# Recognizing a Gnk2-homologous domain with an antibody Fv

An arginine projects from a helix of the target, a Gnk2-homologous domain-containing protein, and pairs with aspartates of the starting antibody. Around it lie more helical surface, a strand and polar loops. Every structure and binding effect described here is predicted by computation, not measured.

Target sequence: MTRWCYYRWQMVVVAFMFMVFLTTPVTSQPQTNILITACSQANHTNLQNFYANLNSTFQDVRTQLSNNNTYFATAEQTRNSEAVYVMGQCRNYMSTMDCVACFDFADRVIRVCAGANGGRVVLDGCFLSFLSC

Starting antibody: VH: EVQLVESGAEVKKPGSSVKVSCKASGGTFSDYDFSWVRQAPGQGLEWMGGIDLLSGTTNYAQKFQGRVTITADRSTSTVYMELSGLRSEDTAVYYCARTAGPYSLTLYGLWGRGTLVTVSS VL: QSVLTQPPSASGTPGQRVTISCSGSSSKGLSLFVYWYQQLPGTAPKLLIYRDNKRPSGVPDRFSGSKSGTSASLAISGLRSEDEADYYCATVDLSLLALVFGGGTKLTVL

Computed backbone of the complex, before any changes:
């Protein structure tokens, strides 16, 4: 089932990259205006392992985006059969500081999806998504 | 198993301050959001503000901005709400609430029993 | 500021289905999630419904939530005398990260 989950995650990533970054205006700030917030309808059944994997993958993505000239990051955690896949992306003209600030706001907003096995937040400066299988 | 234990009822004079405590016992503390919600007699619920313990960030309702301060003490697993410049309309039950799970926003599944604060001259 | 409007009261007879409405505003292009709380007399609020229509563990399936646009409903089927309580809808203003409660609905079981 992890191959099917991974392919669904890849299809979601491609679709959102096309839709979002073609249509949003450029600014000189972190660009944290909320364009889309969506949560999956299905809930996760093992919340303890899910939250641990989610936290580690979000920290991993944040660390990658903290590096200069890094605007796209993915992370995964499959411990305890609770696979979590995370993708983060910033607009490529943003400073590292603005990208991390945008990610931090997206990370806060995506928590509205607590309990769901997937979520995505699209801000005008960055994109954050997770999927758990 | 996790309980939120609030401090006892208080009687205050107008113009003074009150500080209500909310101790989380029997569970984890540091990755949760906490909120303070008050309810005047015969009235509805009113959100006052909250604290995200992961980041330490506080957020306050506009009505209470400048009068309310929410703090936390990680060593005692206790959240505090201080309200200054008390008036008679601040007479209410003050509830603390915690999110049902870590890394949650607005999902307040665990509540204290409430603390009655009476403001009278 | 977001405002949630509820009828001040509702009533039903045992065994009937009752609905409690909640209406509010939302920003264009933003998702407005609705939560429902039950407050029995003399007790703290209890989370009943989250993210529009999800039930926490321990909430009977005769409680259900729905949302369409900026309007939401709590439905209680098989009404029981112990359901007599105040019911609050709530939402979050994602731009301000602020929690907003409706004014509450007093449900009377006749």
């Amino acid at each position: 089932m992890t191959r099917w989950c991974y392919y669904r995650w890849q299809m979601v990533v491609v679709a959102f990259m096309f839709m979002v970054f073609l249509t949003t205006p450029v600014t000189s700030q972190p660009q944290t205006n909320i364009l889309i917030t969506a949560c999956s309808q299905a809930n996760h059944t093992n919340l303890q392992n899910f939250y641990a994997n989610l936290n580690s993958t979000f920290q991993d993505v944040r660390t990658q985006l903290s590096n200069n000239n890094t605007y796209f990051a993915t992370a995964e955690q499959t411990r305890n059969s609770e696979a979590v896949y995370v993708m983060g992306q910033c607009r490529n003209y943003m400073s590292t500081m603005d990208c991390v600030a945008c990610f931090d706001f997206a990370d806060r907003v995506i928590r509205v999806c607590a309990g769901a096995n997937g979520g995505r937040v699209v801000l005008d400066g960055c994109f954050l998504s997770f999927l758990s299988c | 198993e996790v309980q939120l234990v609030e401090s006892g009822a208080e009687v205050k004079k107008p113009g003074s301050s009150v500080k209500v405590s909310c101790k989380a016992s029997g569970g984890t503390f540091s990755d949760y959001d906490f909120s303070w919600v008050r309810q005047a007699p015969g009235q509805g619920l009113e959100w006052m503000g909250g604290i995200d313990l992961l980041s330490g960030t506080t957020n306050y309702a506009q009505k209470f901005q400048g009068r309310v301060t929410i703090t936390a003490d990680r060593s005692t697993s206790t959240v505090y709400m201080e309200l200054s410049g008390l008036r008679s309309e601040d007479t209410a039950v003050y509830y603390c609430a915690r999110t049902a799970g870590p890394y949650s926003l607005t999902l307040y599944g665990l509540w204290g029993r409430g603390t009655l604060v009476t403001v009278s001259s | 500021q977001s405002v949630l409007t509820q009828p001040p009261s509702a009533s039903g007879t045992p065994g009937q289905r009752v609905t409690i409405s909640c209406s509010g505003s939302s920003s264009k292009g933003l998702s407005l999630f609705v939560y429902w709380y039950q407050q029995l007399p003399g007790t703290a609020p209890k989370l009943l419904i989250y993210r529009d229509n999800k039930r926490p563990s321990g909430v009977p399936d005769r409680f259900s939530g729905s949302k369409s646009g900026t309007s939401a409903s709590l439905a209680i089927s098989g009404l029981r005398s112990e359901d007599e309580a105040d019911y609050y809808c709530a939402t979050v203003d994602l731009s301000l990260l602020a929690l907003v409660f409706g004014g509450g609905t007093k449900l009377t079981v006749l």

Antibody residues carry H: or L: for the heavy or light chain and are numbered sequentially along each; target residues have no prefix. Initially, H:Asp33 and H:Asp52 form salt bridges with that arginine, Arg108. CDR-H3 meets Tyr51, Asn55, Arg111 and Val112, while the light chain hydrogen-bonds to Gln41, Asn43 and Ala114. Each mutant is compared with the baseline, the best design so far.

## 1. H:Ser104Pro + L:Tyr35Asp

The H:Ser104Pro + L:Tyr35Asp mutant is predicted to bind the target worse. The CDR-H3 proline rests against Arg111, but H:Leu105 loses its backbone hydrogen bond to that residue, and H:Tyr103 leaves Asn55. In CDR-L1, aspartate gives up the tyrosine's faint contact with Val112. Proline may constrain its loop unfavorably, though either change could be responsible. Neither is kept.

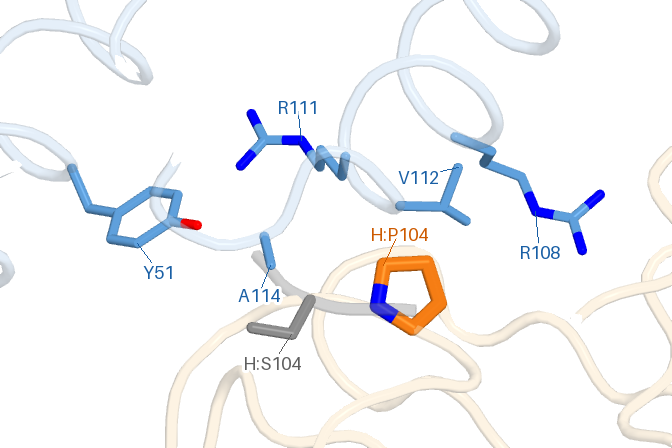
H:Ser104Pro near Tyr51, Arg108 and Arg111, with the old side chain gray, the new one orange and target residues blue. Dashes in these pictures mark polar contacts in a single prediction; the text follows the consensus of the predictions, so the two can differ.

## 2. H:Ser55Asp + L:Gly29Ile

Owing to H:Ser55Asp + L:Gly29Ile, the modelled complex weakens greatly. The positions, in CDR-H2 and CDR-L1 respectively, make no lasting target contact before or after, so the contacts do not explain the loss. The baseline stands.

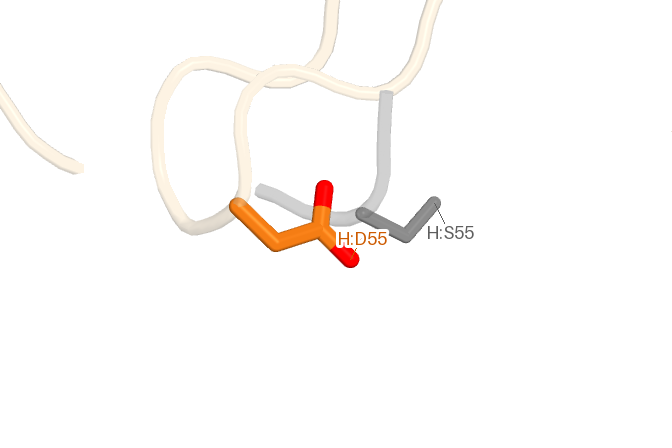
H:Ser55Asp, with no target residue near enough to draw.

## 3. H:Leu105Phe + H:Leu107Arg

The binder with H:Leu105Phe + H:Leu107Arg is expected to underperform the baseline by a wide margin. In CDR-H3, H:Leu105 normally lies against Arg111 and Val112, while H:Leu107 grazes Ala114. The mutant cannot be placed reliably, so its contacts are unknown. A rigid ring or a long, charged side chain may fit poorly here, and both leucines stay.

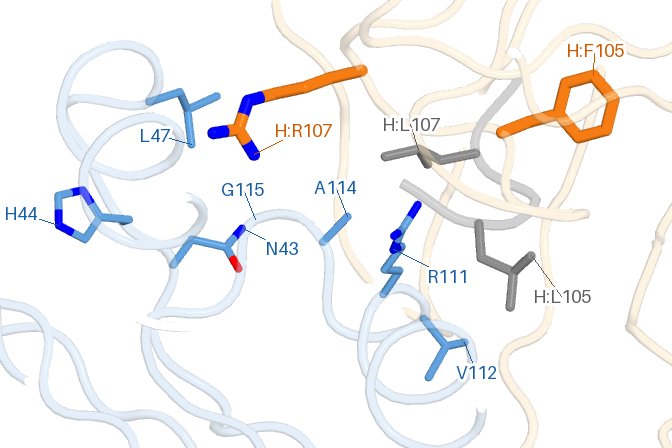
H:Leu105Phe + H:Leu107Arg laid onto the baseline pose, near Arg111, Val112 and Ala114.

## 4. H:Asp33Ser + L:Tyr35Asn

The H:Asp33Ser + L:Tyr35Asn mutant binds worse, according to the prediction, and is dropped. Short, neutral serine cannot maintain the CDR-H1 salt bridge to Arg108, and asparagine loses the light touch on Val112. Either loss may outweigh a new hydrogen bond from L:Arg51 to the Ser40 backbone.

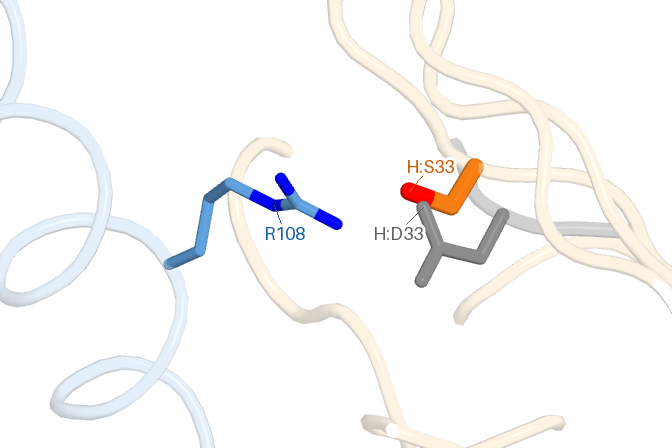
H:Asp33Ser beside the target's Arg108.

## 5. H:Thr106Leu

With H:Thr106Leu, the predicted complex strengthens. Neither side chain steadily touches the target, so direct contacts offer no explanation. Replacing a polar, beta-branched residue with leucine might help CDR-H3 settle into its binding shape. This mutant becomes the baseline.

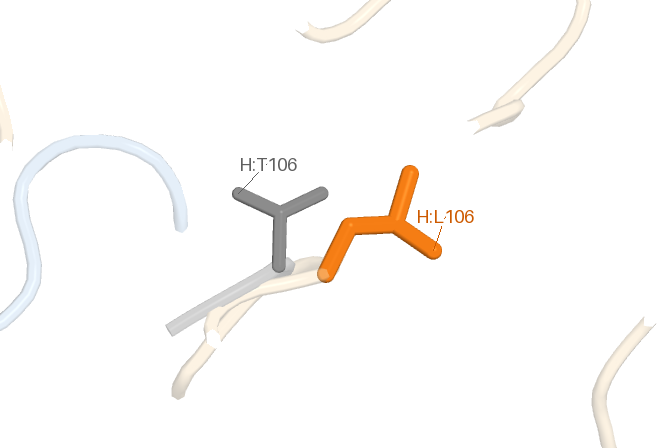
H:Thr106Leu, with no target residue within drawing range.

## 6. H:Leu105Glu + L:Phe33Tyr

The binder with H:Leu105Glu + L:Phe33Tyr falls far below the baseline in computed binding. H:Leu105 ordinarily nestles against Arg108, Arg111 and Val112, and L:Phe33 of CDR-L1 against Cys39 and Val112. No dependable bound arrangement emerges for the mutant. Although arginines attract glutamate, their hydrocarbon stems and the valine may suit leucine better; the added tyrosine hydroxyl could also contribute. Both changes are discarded.

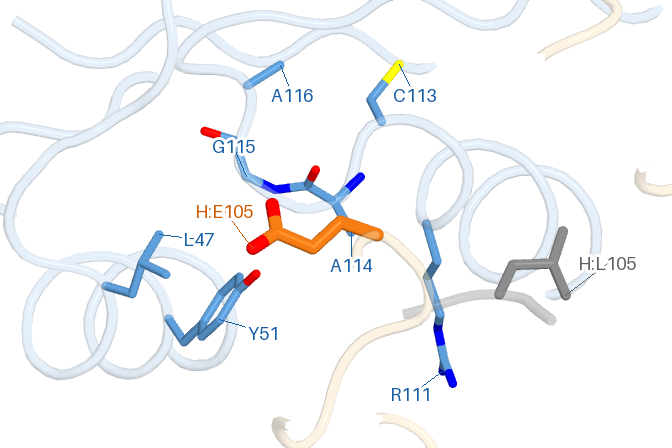
H:Leu105Glu superimposed on the baseline pose, near Tyr51, Arg111 and Ala114.

## 7. H:Asp33Glu + H:Gly101Tyr

The H:Asp33Glu + H:Gly101Tyr mutant is predicted to bind better. Where glycine offers no steady contact, the CDR-H3 tyrosine lies against Leu47, Tyr51 and Ala114, a largely nonpolar patch suited to a ring. Glutamate keeps the charge at H:33 yet loses the salt bridge to Arg108. The new packing plausibly outweighs that loss, though the effects are not separated. Both changes are carried forward.

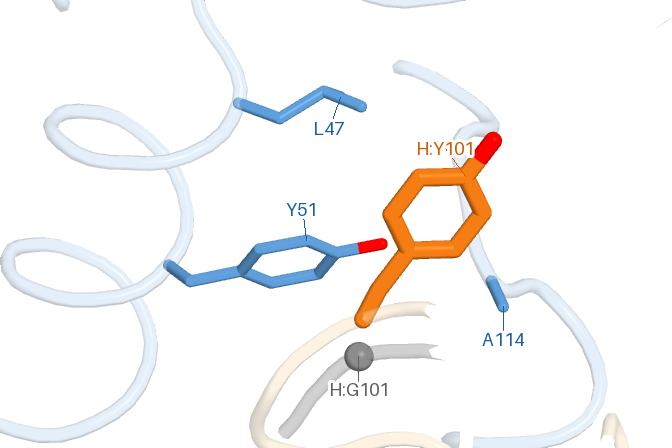
H:Gly101Tyr among Leu47, Tyr51 and Ala114.

## 8. H:Leu54Ser + L:Phe33Asn

Owing to H:Leu54Ser + L:Phe33Asn, the modelled complex strengthens. Serine in CDR-H2 relinquishes marginal contacts with Asn55 and Arg111, and asparagine only brushes Cys39 and Val112, which phenylalanine covers. Elsewhere, H:Ser104 gains a hydrogen bond to Tyr51, as does L:Arg51 to the Gln41 backbone. Smaller side chains may let the antibody seat itself better. Both join the baseline.

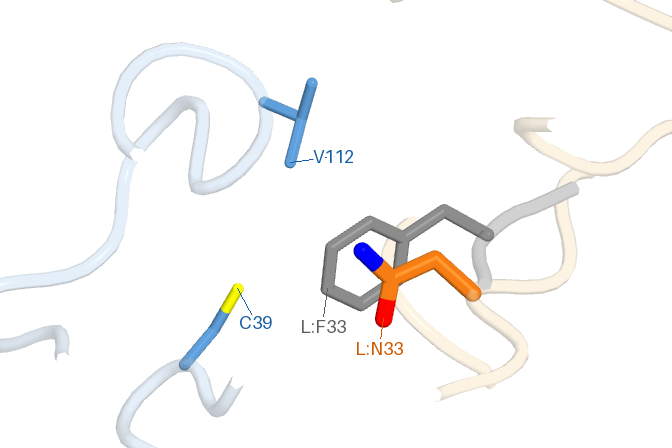
L:Phe33Asn beside Cys39 and Val112.

## 9. H:Ser104Val

The binder with H:Ser104Val is computed to underperform the baseline. Valine touches Tyr51 and Ala114 but has no hydroxyl to sustain serine's hydrogen bond to Tyr51. H:Tyr101 also loses its packing against His44, Ala114 and Gly115. This suggests that a small polar residue both anchors the loop and helps position the ring. Serine stays.

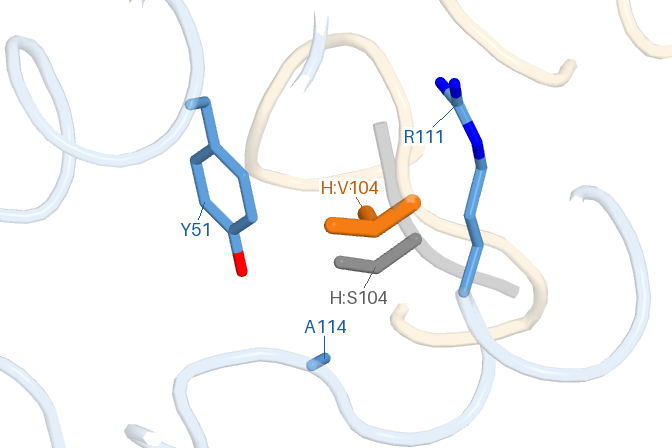
H:Ser104Val near Tyr51, Arg111 and Ala114.

## 10. L:Lys54His + L:Leu97Val

The L:Lys54His + L:Leu97Val mutant is expected to bind about equally well. In CDR-L2, histidine preserves the hydrogen bond to the Gln41 backbone, while packing replaces the bond to its side chain. In CDR-L3, shorter valine loses leucine's close fit against Phe105, Arg108 and Val109. New contacts may compensate: the H:Tyr103 backbone bonds to Arg111, and L:Val92 meets Val112. The baseline is unchanged.

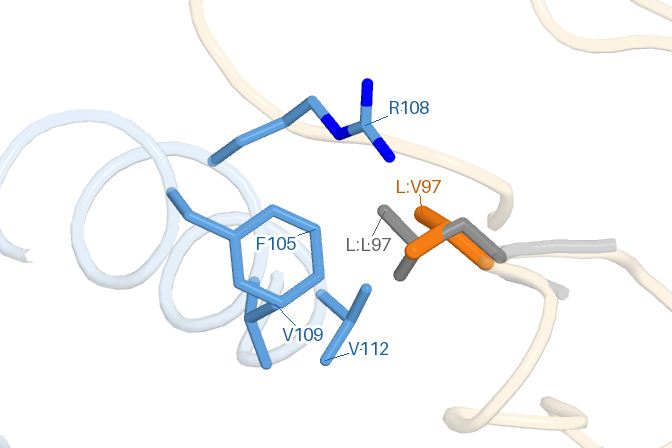
L:Leu97Val facing Phe105, Arg108, Val109 and Val112.

## 11. L:Tyr50Trp + L:Lys54Tyr

With L:Tyr50Trp + L:Lys54Tyr, the predicted complex weakens sharply. At framework position L:50, tryptophan trades a hydrogen bond to Asn43 for packing against Ala114 and Gly115. The new tyrosine forfeits lysine's bonds to Gln41 and merely skims Asn43. H:Tyr101 loses packing too, although H:Asp52 gains a salt bridge to Arg108. Aromatic bulk seems a poor substitute for hydrogen bonds along this polar loop, and the pair is dropped.

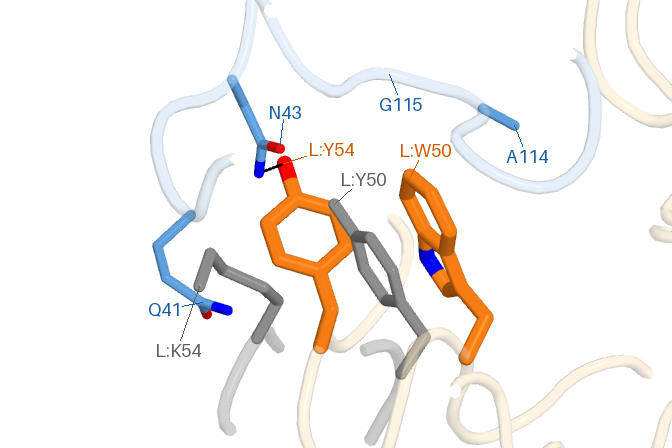
L:Tyr50Trp + L:Lys54Tyr near Gln41, Asn43, Ala114 and Gly115.

## 12. L:Gly29Ile

The binder with L:Gly29Ile roughly matches the baseline in predicted binding and is not adopted. Neither residue engages the target. This tolerance points toward H:Ser55Asp, or the combination, as the problem in mutant 2, though the baseline has since changed.

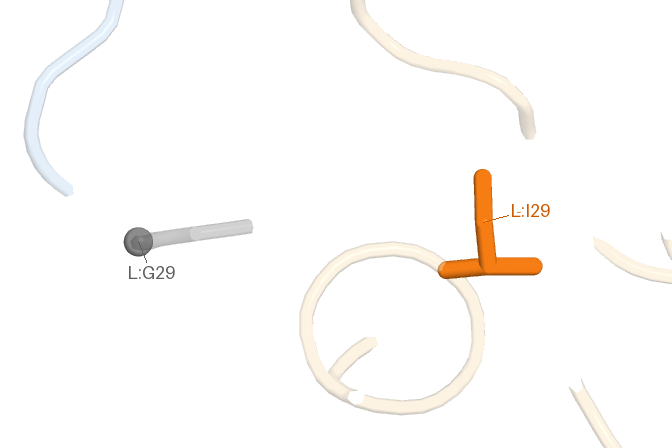
L:Gly29Ile, with the old binder laid onto the new pose and no target residue close enough to show.

## 13. H:Thr99Ser

The H:Thr99Ser mutant is computed to bind about as well as the baseline. This CDR-H3 position has no persistent target contact with either residue, which may be why removing a methyl group matters little. Threonine remains.

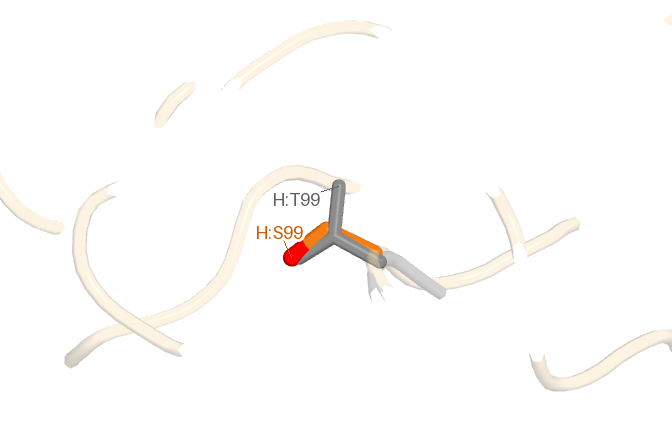
H:Thr99Ser, too far from the target for any of its residues to appear.

## 14. L:Asn33Tyr + L:Val92Trp

Owing to L:Asn33Tyr + L:Val92Trp, the modelled complex becomes much weaker. Tyrosine restores packing against Cys39 and Val112 and bonds to the Cys39 backbone. In CDR-L3, tryptophan exchanges a slight touch on Val112 for one on Arg108. Although H:Asp52 gains a salt bridge to Arg111, CDR-H3 loses packing against His44 and Leu47 and its hydrogen bond to Tyr51. Light-chain bulk may be displacing that loop. Neither change is kept.

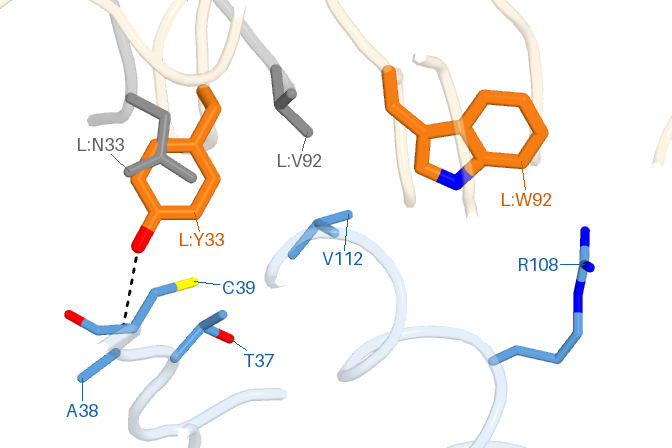
L:Asn33Tyr + L:Val92Trp near Thr37, Cys39, Arg108 and Val112.

## 15. H:Ser54Leu + H:Tyr101Ser

The binder with H:Ser54Leu + H:Tyr101Ser is predicted to underperform the baseline. The restored leucine reaches Arg111, but serine only grazes Leu47, whereas tyrosine spans His44, Leu47, Ala114 and Gly115. The hydrogen bonds gained in mutant 8 also disappear. Losing the ring is a plausible cause, although leucine may share responsibility. The baseline holds.

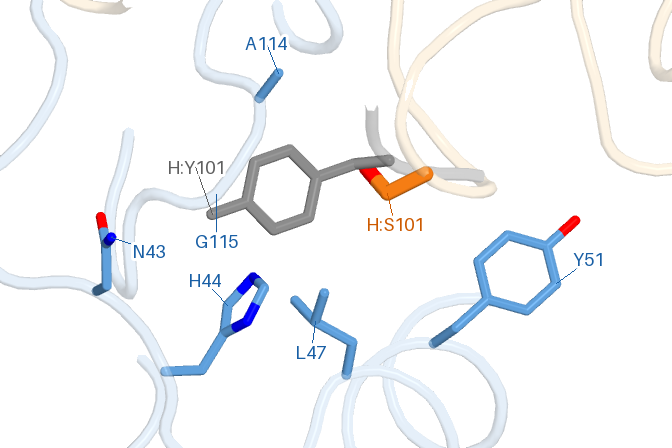
H:Tyr101Ser near His44, Leu47, Ala114 and Gly115.

## 16. L:Tyr35Arg + L:Leu94Ile

The L:Tyr35Arg + L:Leu94Ile mutant is expected to bind far worse. Arginine loses tyrosine's glancing contact with Val112, and isoleucine shifts CDR-L3 packing from Thr37 to Ile34. H:Tyr103 and H:Leu105 gain contacts, but H:Thr57 leaves Arg108, and H:Tyr101 leaves His44 and Ala114. L:Tyr35 may support the neighboring loops, though it is never changed alone. The pair is discarded.

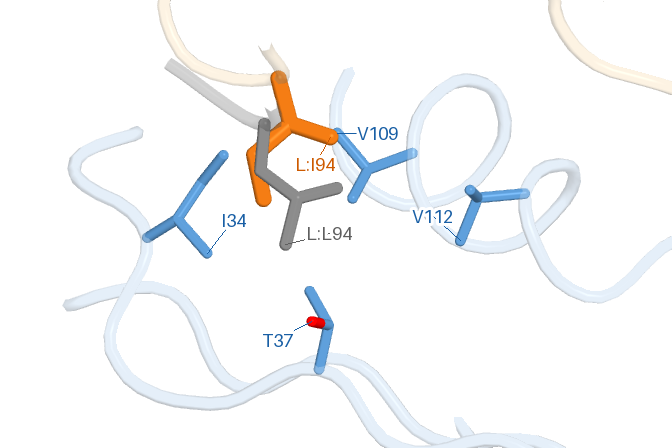
L:Leu94Ile near Ile34, Thr37, Val109 and Val112.

## The resulting antibody

The best design is mutant 8, which carries H:Asp33Glu + H:Leu54Ser + H:Gly101Tyr + H:Thr106Leu + L:Phe33Asn. It is predicted to bind far better than the starting antibody, and its interface is modelled with confidence.

Final antibody: VH: EVQLVESGAEVKKPGSSVKVSCKASGGTFSDYEFSWVRQAPGQGLEWMGGIDLSSGTTNYAQKFQGRVTITADRSTSTVYMELSGLRSEDTAVYYCARTAYPYSLLLYGLWGRGTLVTVSS VL: QSVLTQPPSASGTPGQRVTISCSGSSSKGLSLNVYWYQQLPGTAPKLLIYRDNKRPSGVPDRFSGSKSGTSASLAISGLRSEDEADYYCATVDLSLLALVFGGGTKLTVL

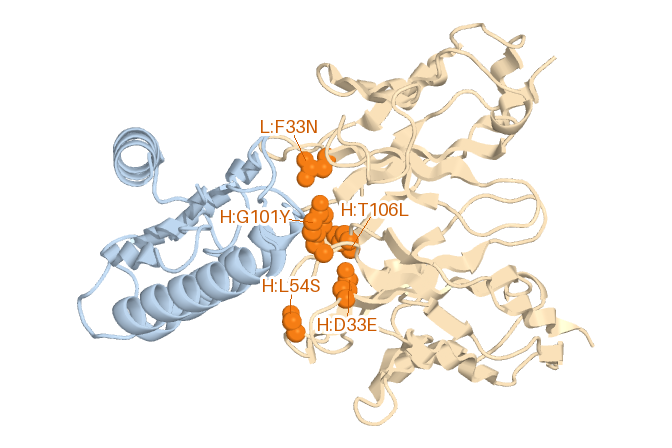
The final complex, with the target pale blue, the binder pale orange and side chains that differ from the start as orange spheres.

## What this target asks of a binder

The predictions favor an interface centered on CDR-H3. A tyrosine at H:101 covers His44, Leu47, Ala114 and Gly115, while H:Pro102 and H:Tyr103 lie against Tyr51. A small hydrogen-bonding serine suits H:104. Leucine at H:105 fits against Arg108 and Arg111, bonding backbone to backbone with the latter, and H:Leu107 meets Ala114. Leucine is also favored at H:106, despite making no steady contact.

In the light chain, the favored designs offer hydrogen-bonding groups from L:Tyr50, L:Arg51 and L:Lys54 to the loop from Ser40 to Asn43. They place aliphatic side chains at L:94 against Thr37 and at L:97 against Phe105, Arg108 and Val109. A salt bridge to Arg108 appears dispensable once the surrounding packing is in place.

The predictions disfavor valine at H:104. Less certainly, because the evidence comes from paired changes, they also disfavor proline there, aspartate at H:55, replacing H:Leu105, H:Leu107 or L:Tyr35, and adding aromatic bulk at L:33, L:50, L:54 or L:92. New local contacts seem to be worth little when they unseat CDR-H3.